Substitutions in a minibinder against DNA-binding protein ENH51_05420

Target, from Archaea: MDELDALRKKRLAELQAQAGSEQAQAEQVAQAESQIKQILSQILTPESRSRLATIKMAKPEFASQVEMLLIQLVRSGQIQGKISDAQFKALLAKISTPKKDFNIRRV

Starting binder: SEEDIEDYIEAFKKNPIEFAEKAFQFNQKLVRKILESDEDESEEARKKKFKKIQQSRGIAMYFHRKFAKLAKKQKQ

Predicted structure:
């Protein structure tokens, strides 16, 4: 099991403990799924939603990370209304260009 | 603010673990800010706060569950 999986499991367990019973957890997740879909439809054009769906078919983990980023930008107030497909593509380009050869800050 | 956007992008680009941790810490900060927002609250305001906290937690659980599922499928 890699380090990322271990962290995700630990954080999930912490959130589940805060949420309560298994039934309460399932209800909160189901409400969240509906809310996430509503938020994405409010901020993304139909073209951008289609583009995200295409990405999900090829790279499902990356697509989920993009969705998470968008939701957090909305919740932080950084996105307040609908963004154009051009803006969405620019965001994807920023995310997709990793700078792998740093760094170097370490022990 | 603008630095928050760049922080998320940098964490995502550098390391998925840092991205996940940054997102978790932002969620915890958001919950704390909601809890600190008003002293003289009506019962309706308190109910709205609790609902926002539950929504924030539900969103976090949704994504963590989704990432855990995807990690299992990729390994199989």
């Amino acid at each position: 099991m890699d380090e990322l999986d271990a962290l995700r499991k630990k954080r999930l367990a912490e959130l589940q403990a805060q949420a309560g019973s298994e039934q309460a957890q399932a209800e909160q997740v189901a409400q969240a799924e509906s809310q996430i879909k509503q938020i994405l439809s409010q901020i993304l054009t139909p073209e951008s939603r289609s583009r995200l769906a295409t990405i999900k078919m090829a790279k499902p983990e990356f697509a989920s990370q993009v969705e998470m980023l968008l939701i957090q930008l909305v919740r932080s107030g950084q996105i307040q209304g609908k963004i154009s497909d051009a803006q969405f593509k620019a965001l994807l380009a920023k995310i997709s260009t990793p700078k792998k050869d740093f760094n170097i800050r370490r022990v | 603010s603008e630095e928050d956007i760049e922080d998320y992008i940098e964490a995502f680009k550098k390391n998925p673990i840092e991205f996940a941790e940054k997102a978790f810490q932002f969620n915890q900060k958001l919950v704390r800010k909601i809890l600190e927002s008003d002293e003289d609250e009506s019962e309706e305001a308190r109910k709205k706060k609790f609902k926002k906290i539950q929504q924030s937690r539900g969103i976090a659980m949704y994504f963590h569950r989704k990432f855990a599922k995807l990690a299992k499928k990729q390994k199989q």

Every structure here is a prediction, and every outcome is inferred from those models rather than measured.

Mutant 1. What do Y62K and F63T, in helix 3 of the starting binder, do? Result: They are predicted to be strongly deleterious. Tyr62 originally rests on the target's Val29, Glu33 and Ile36, and Phe63 on its Met68 and Ile71. The mutant has no reliable binding pose, plausibly because polar side chains replace two rings covering largely hydrophobic surface.

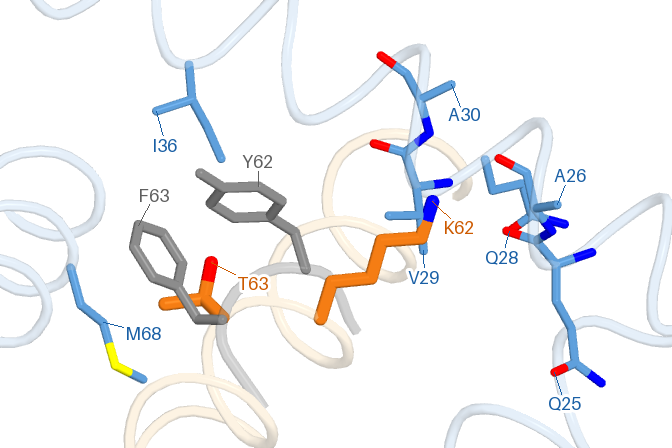
Y62K and F63T laid onto the earlier pose near target Val29, Ile36 and Met68, with old side chains gray, new ones orange and target residues blue. The close-ups each come from a single predicted structure, whose polar contacts are dashed; the text follows the consensus of the predictions, so the two can differ.

Mutant 2. How does the starting binder respond to F26A in helix 2 with Y62H? Result: The modelled interface deteriorates. Phe26 only grazes target Ser76, and alanine makes no lasting contact. His62 keeps target Glu33 and Ile36 but trades Val29 for Ala32. The binder shifts, breaking the salt bridge from its Glu21 to target Arg11.

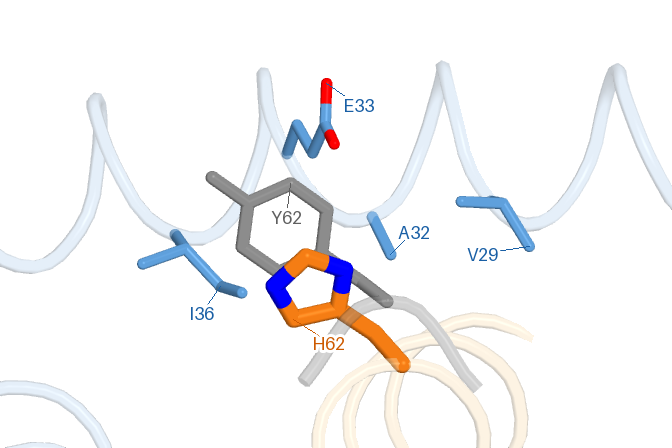
Y62H beside target Val29, Ala32, Glu33 and Ile36.

Mutant 3. What follows from S1Q at the N-terminus and F24L in helix 2? Result: This mutant is a poorer predicted binder. Phe24 lies against target Arg11 and Leu15, which the smaller leucine apparently cannot reach. Position 1 loses a marginal contact with target Gln78, and the pose moves.

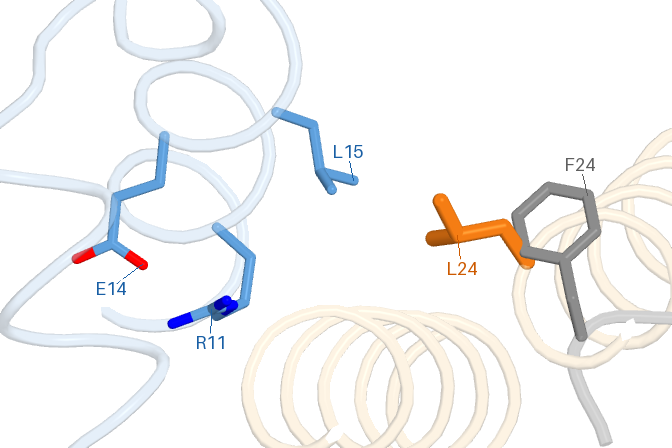
F24L with target Arg11, Glu14 and Leu15.

Mutant 4. How do A60E and F63Y in helix 3 fare? Result: They are predicted to diminish binding. Tyr63 retains target Met68 and Ile71, adds Ile36 and hydrogen-bonds to Glu67. However, Glu60 gives up alanine's contact with target Leu15, and binder contacts with target Leu4 and Arg11 disappear, perhaps outweighing those gains.

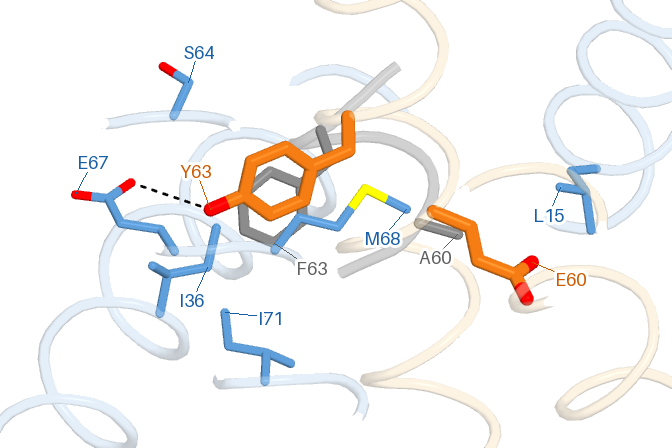
A60E and F63Y among target Leu15, Glu67, Met68 and Ile71.

Mutant 5. What happens with F19Q and A20D in helix 2? Result: The modelled interaction gets weaker, with no dependable pose. Phe19 sits on target Leu69, while Ala20 has no regular partner. Glutamine probably suits that leucine poorly, though the new aspartate may also contribute.

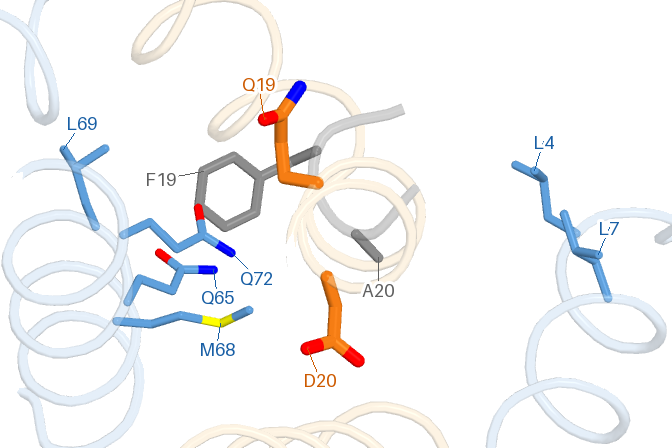
F19Q and A20D near target Leu4, Met68 and Leu69.

Mutant 6. What is the effect of N27K in helix 2 and K75P near the C-terminus? Result: The pair is predicted to be deleterious, and its placement is uncertain. The original residues merely brush target Arg75 and Asp2, respectively, so lost contacts explain little. Lysine might repel that arginine, and proline might disturb the end of helix 3.

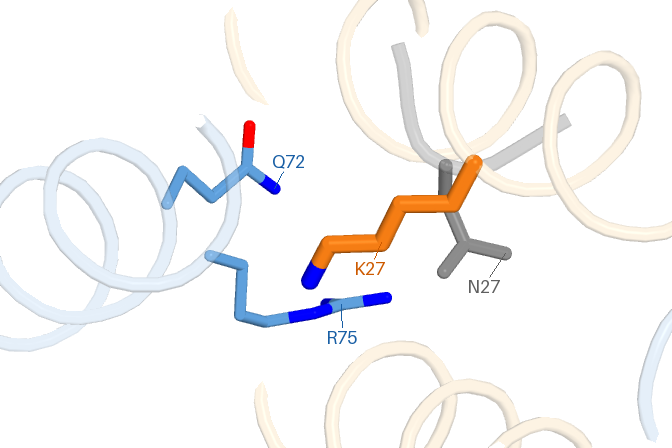
N27K laid onto the earlier pose by target Gln72 and Arg75.

Mutant 7. How do F26W and A60D compare with the starting binder? Result: They are predicted to be neutral and are not kept. The larger Trp26 covers target Arg75 and Ser76, and Asp60 exchanges target Leu15 for a salt bridge to Arg75. Lost binder contacts with target Leu4, Leu12 and Leu15 may offset these gains.

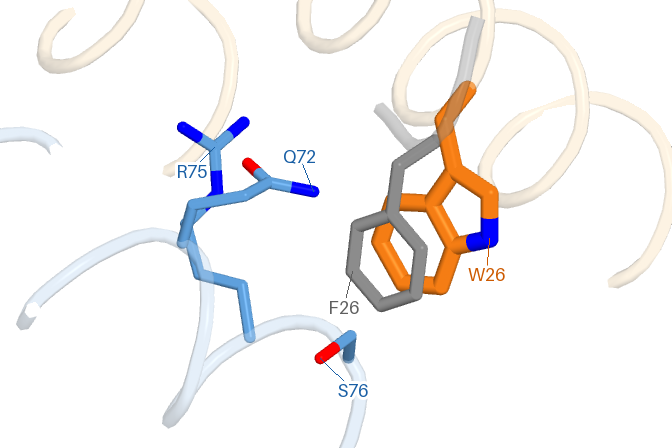
F26W alongside target Gln72, Arg75 and Ser76.

Mutant 8. What do I5E and F12L in helix 1 do? Result: The modelled interface improves, and this mutant becomes the current lead. Glu5 preserves isoleucine's contact with target Leu73 and takes over the salt bridge to target Lys94 from binder Glu6. Leu12 stays on target Gln65 and swaps Ile95 for Leu69. Binder Ile9 and Phe19 also gain target Leu69 and Met68, respectively, suggesting a snugger hydrophobic fit.

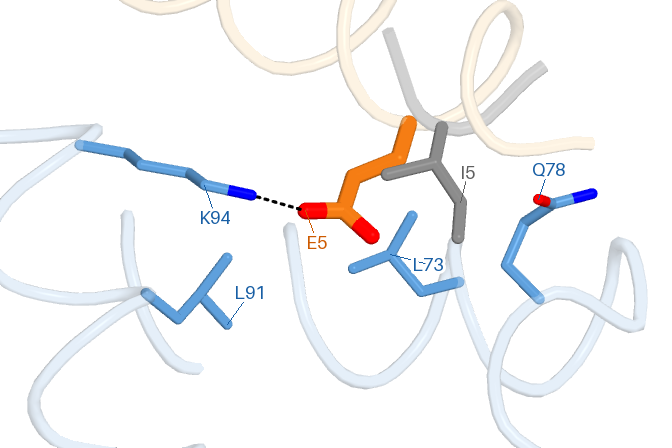
I5E with target Leu73, Gln78, Leu91 and Lys94.

Mutant 9. How does the current lead respond to L12E, plus L70R in helix 3? Result: Predicted binding diminishes sharply, leaving no trustworthy pose. Leu12 lies on target Gln65 and Leu69, and Leu70 on target Glu61. Arginine could in principle pair with Glu61, but burying a glutamate against Leu69 is likely costly.

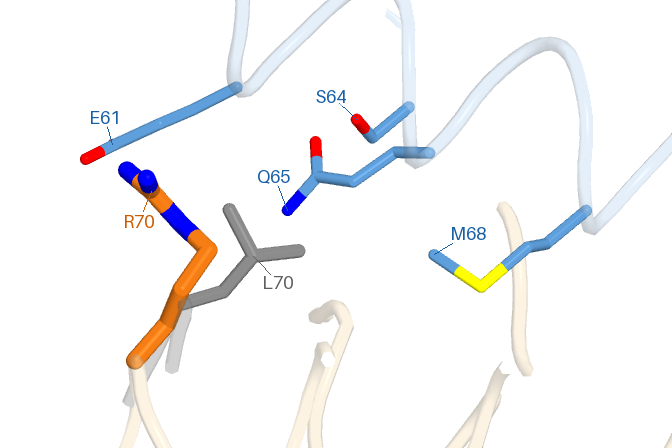
L70R laid onto the earlier pose near target Glu61, Ser64 and Gln65.

Mutant 10. What comes of R57G and K75I, both in helix 3? Result: This is a much poorer predicted binder, without a reliable pose. Arg57 leans on target Leu15, Gln18 and Ala19, whereas Lys75 hardly reaches target Asp2. Glycine removes the side chain at 57 and may also loosen the helix.

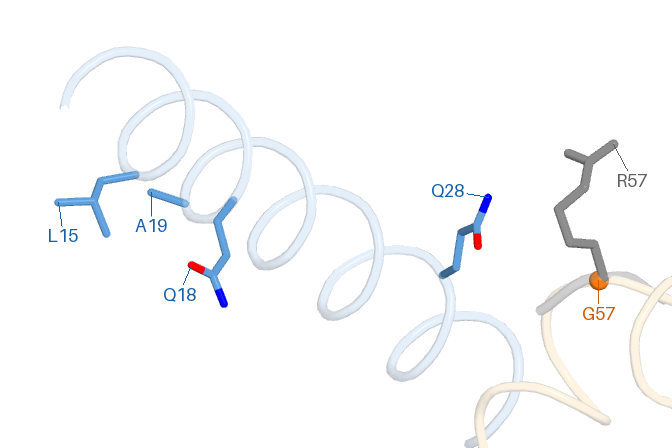
R57G beside target Leu15, Gln18 and Ala19.

Mutant 11. How do the helix 3 substitutions I59T and A60H fare? Result: The modelled interface deteriorates severely, and the binder cannot be placed with confidence. Ile59 meets target Ala32 and Arg75, and Ala60 meets target Leu15. Threonine offers less nonpolar surface, while histidine may fit poorly in alanine's place.

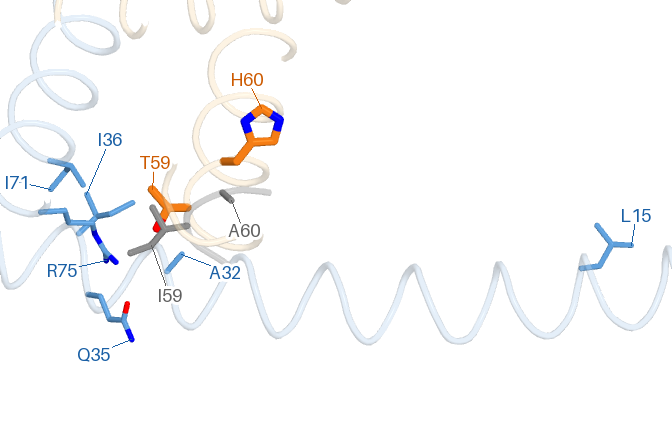
I59T and A60H among target Leu15, Ala32 and Arg75.

Mutant 12. What about P16L in helix 2 together with A60V? Result: They are predicted to be highly deleterious, yielding no convincing pose. Pro16 just skims target Gln65, and valine should be chemically compatible with target Leu15, so contacts offer little explanation. Proline may instead help shape the start of helix 2.

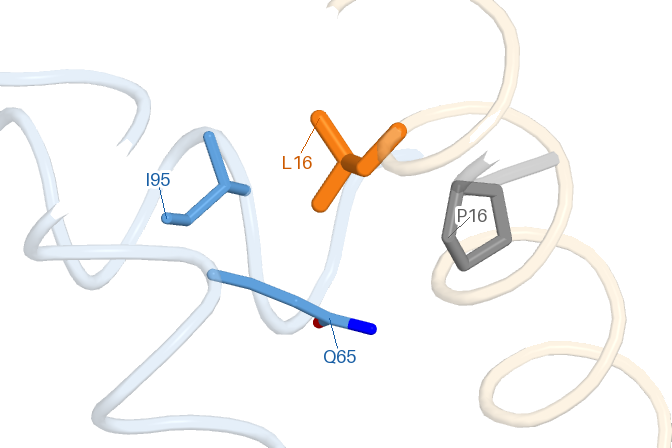
P16L near target Gln65 and Ile95.

Mutant 13. What do A23D in helix 2 and F63L do? Result: The modelled interaction gets far weaker, and the pose is unresolved. Ala23 lightly touches target Gln72, where a charge may be hard to accommodate. Leucine remains hydrophobic but may not cover target Met68 and Ile71 as Phe63 does.

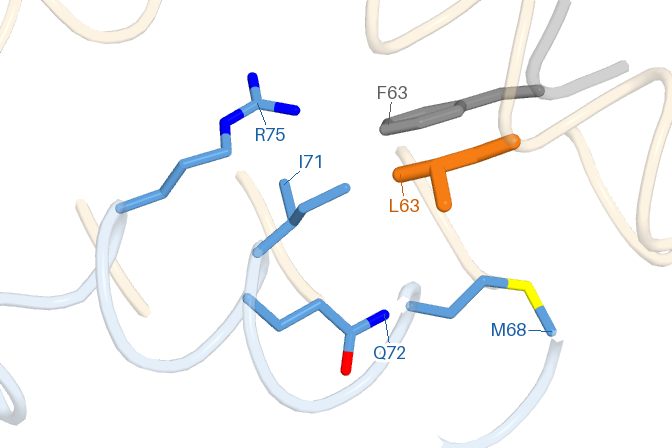
F63L with target Met68, Ile71 and Gln72.

Mutant 14. How does the current lead take P16K and F63K? Result: They are predicted to diminish binding greatly, with no credible pose. Lysine replaces the proline near target Gln65 and the ring on target Met68 and Ile71. Its charge seems ill suited to the latter pair, although either substitution could be responsible.

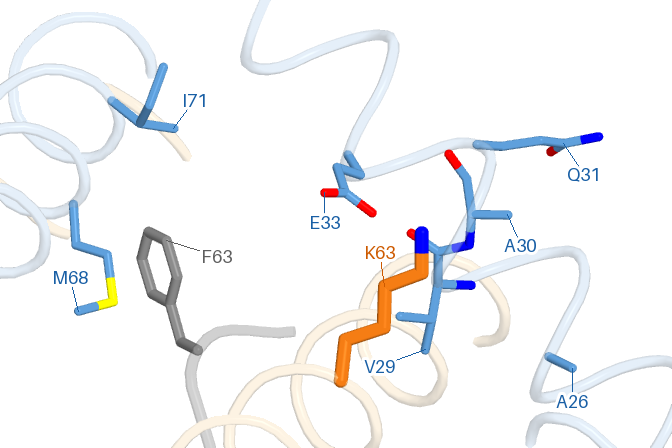
F63K laid onto the earlier pose, with target Val29, Glu33, Met68 and Ile71.

Mutant 15. What follows from K13E in helix 1 and K73R in helix 3? Result: The mutant is a poorer predicted binder. Lys13 hydrogen-bonds to the backbone of target Lys94 and Thr97 and rests on Ile95. Glutamate cannot donate those bonds and only grazes these residues, and binder Glu5 loses its salt bridge. Position 73 stays in faint contact with target Glu61, making K13E the likelier cause.

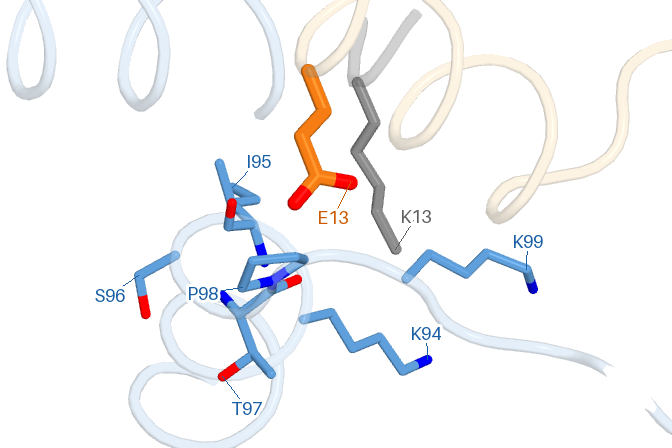
K13E by target Lys94, Ile95 and Thr97.

Mutant 16. What is the effect of L12Y with I59E? Result: The modelled interface deteriorates drastically, and no pose is dependable. Tyrosine adds bulk and a hydroxyl where Leu12 meets target Gln65 and Leu69. Glutamate might attract target Arg75, but sacrifices Ile59's nonpolar contact with target Ala32. Either change could spoil the fit.

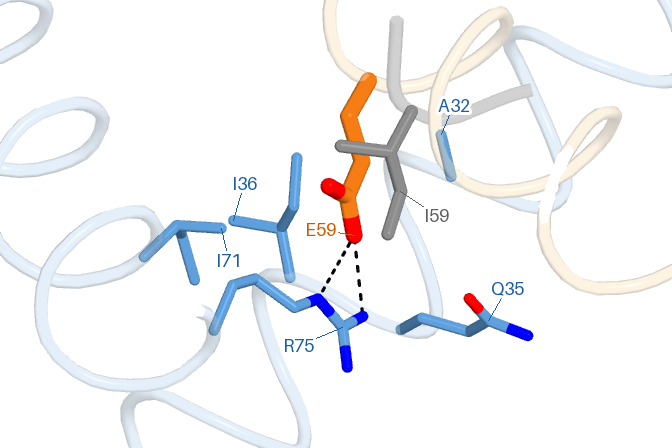
I59E near target Ala32, Ile36 and Arg75.

Mutant 17. How do R57I and Q74R in helix 3 fare? Result: They are predicted to boost binding and join the current lead. Ile57 gives up arginine's contacts with target Leu15, Gln18 and Ala19, and position 74 has no steady partner before or after. The benefit therefore seems indirect: the pose shifts, and binder Tyr8 trades a hydrogen bond to target Gln72 for packing against Leu73, Ser76 and Gln78.

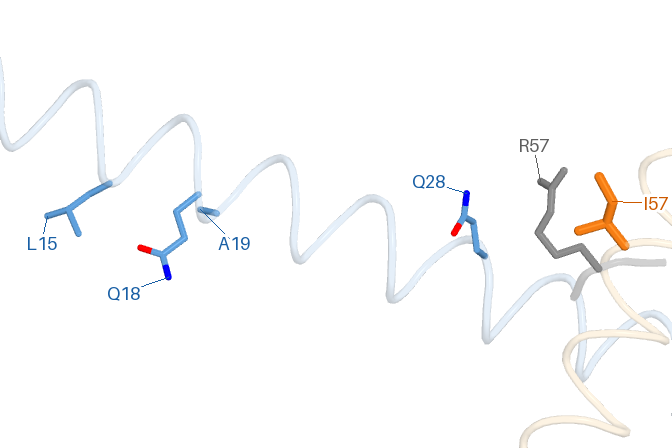
R57I with target Leu15, Gln18, Ala19 and Gln28.

Mutant 18. What do D4L in helix 1 and G58L in helix 3 do? Result: They are predicted to be beneficial and are kept. Leu4 touches target Gln78, as aspartate does. Gly58 scarcely reaches target Ala32 and Gln35, whereas leucine nestles against both and Gln31. Binder Gln55 also gains contact with target Gln35. Leu58 plausibly fills a gap and steadies its helix.

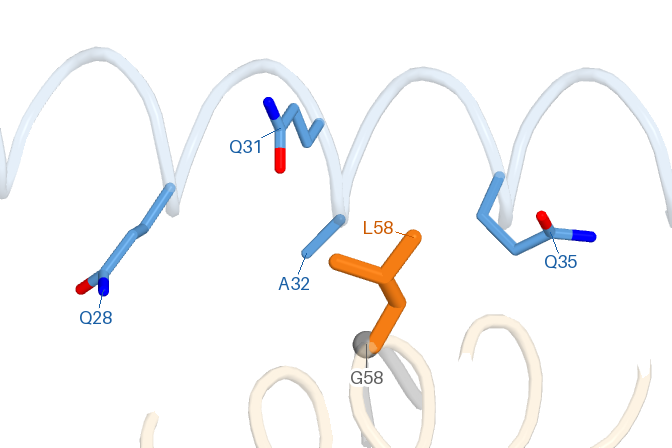
G58L against target Gln31, Ala32 and Gln35.

Mutant 18 is the best design overall, carrying D4L, I5E, F12L, R57I, G58L and Q74R. It is a far better predicted binder than the starting design, and its interface is modelled with confidence.

Final binder: SEELEEDYIEALKKNPIEFAEKAFQFNQKLVRKILESDEDESEEARKKKFKKIQQSILIAMYFHRKFAKLAKKRKQ

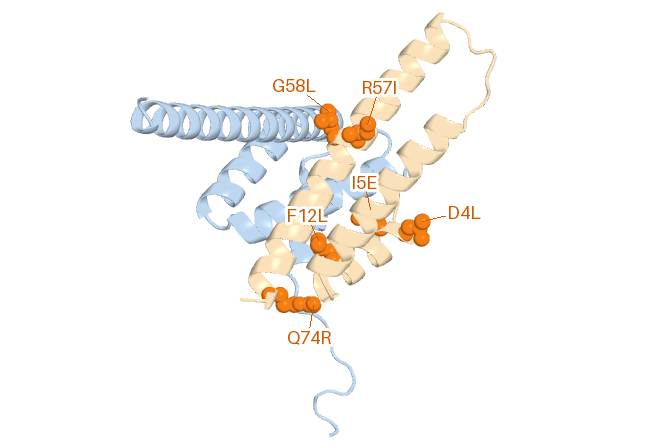
The final complex, with the target pale blue, the binder pale orange and side chains that differ from the start as orange spheres.

What does this target want? Because substitutions come in pairs, individual preferences are inferences. The predictions favor nonpolar cover for the target's Met68, Leu69, Ile71 and Leu73, supplied by binder Tyr8, Ile9, Leu12, Phe19 and Phe63. Along helix 3, they favor an aromatic ring at 62 against target Ile36 and Met68, leucine at 58 against Gln31, Ala32 and Gln35, and isoleucine at 59 against Ile39 and Arg75.

Around this core, the models favor acidic residues at binder positions 5 and 6 for target Lys94, and a hydrogen-bond donor such as Lys13 for the nearby target backbone. Binder Asn27 and Ser56 hydrogen-bond to target Arg75. Contacts with the target's N-terminal region appear dispensable, since the final design does without them.

The predictions argue against charged or small polar residues at binder positions 12, 19, 59, 62 and 63, and against charge reversal at 13. They also discourage replacing Pro16, placing glycine at 57, or putting histidine or valine at 60.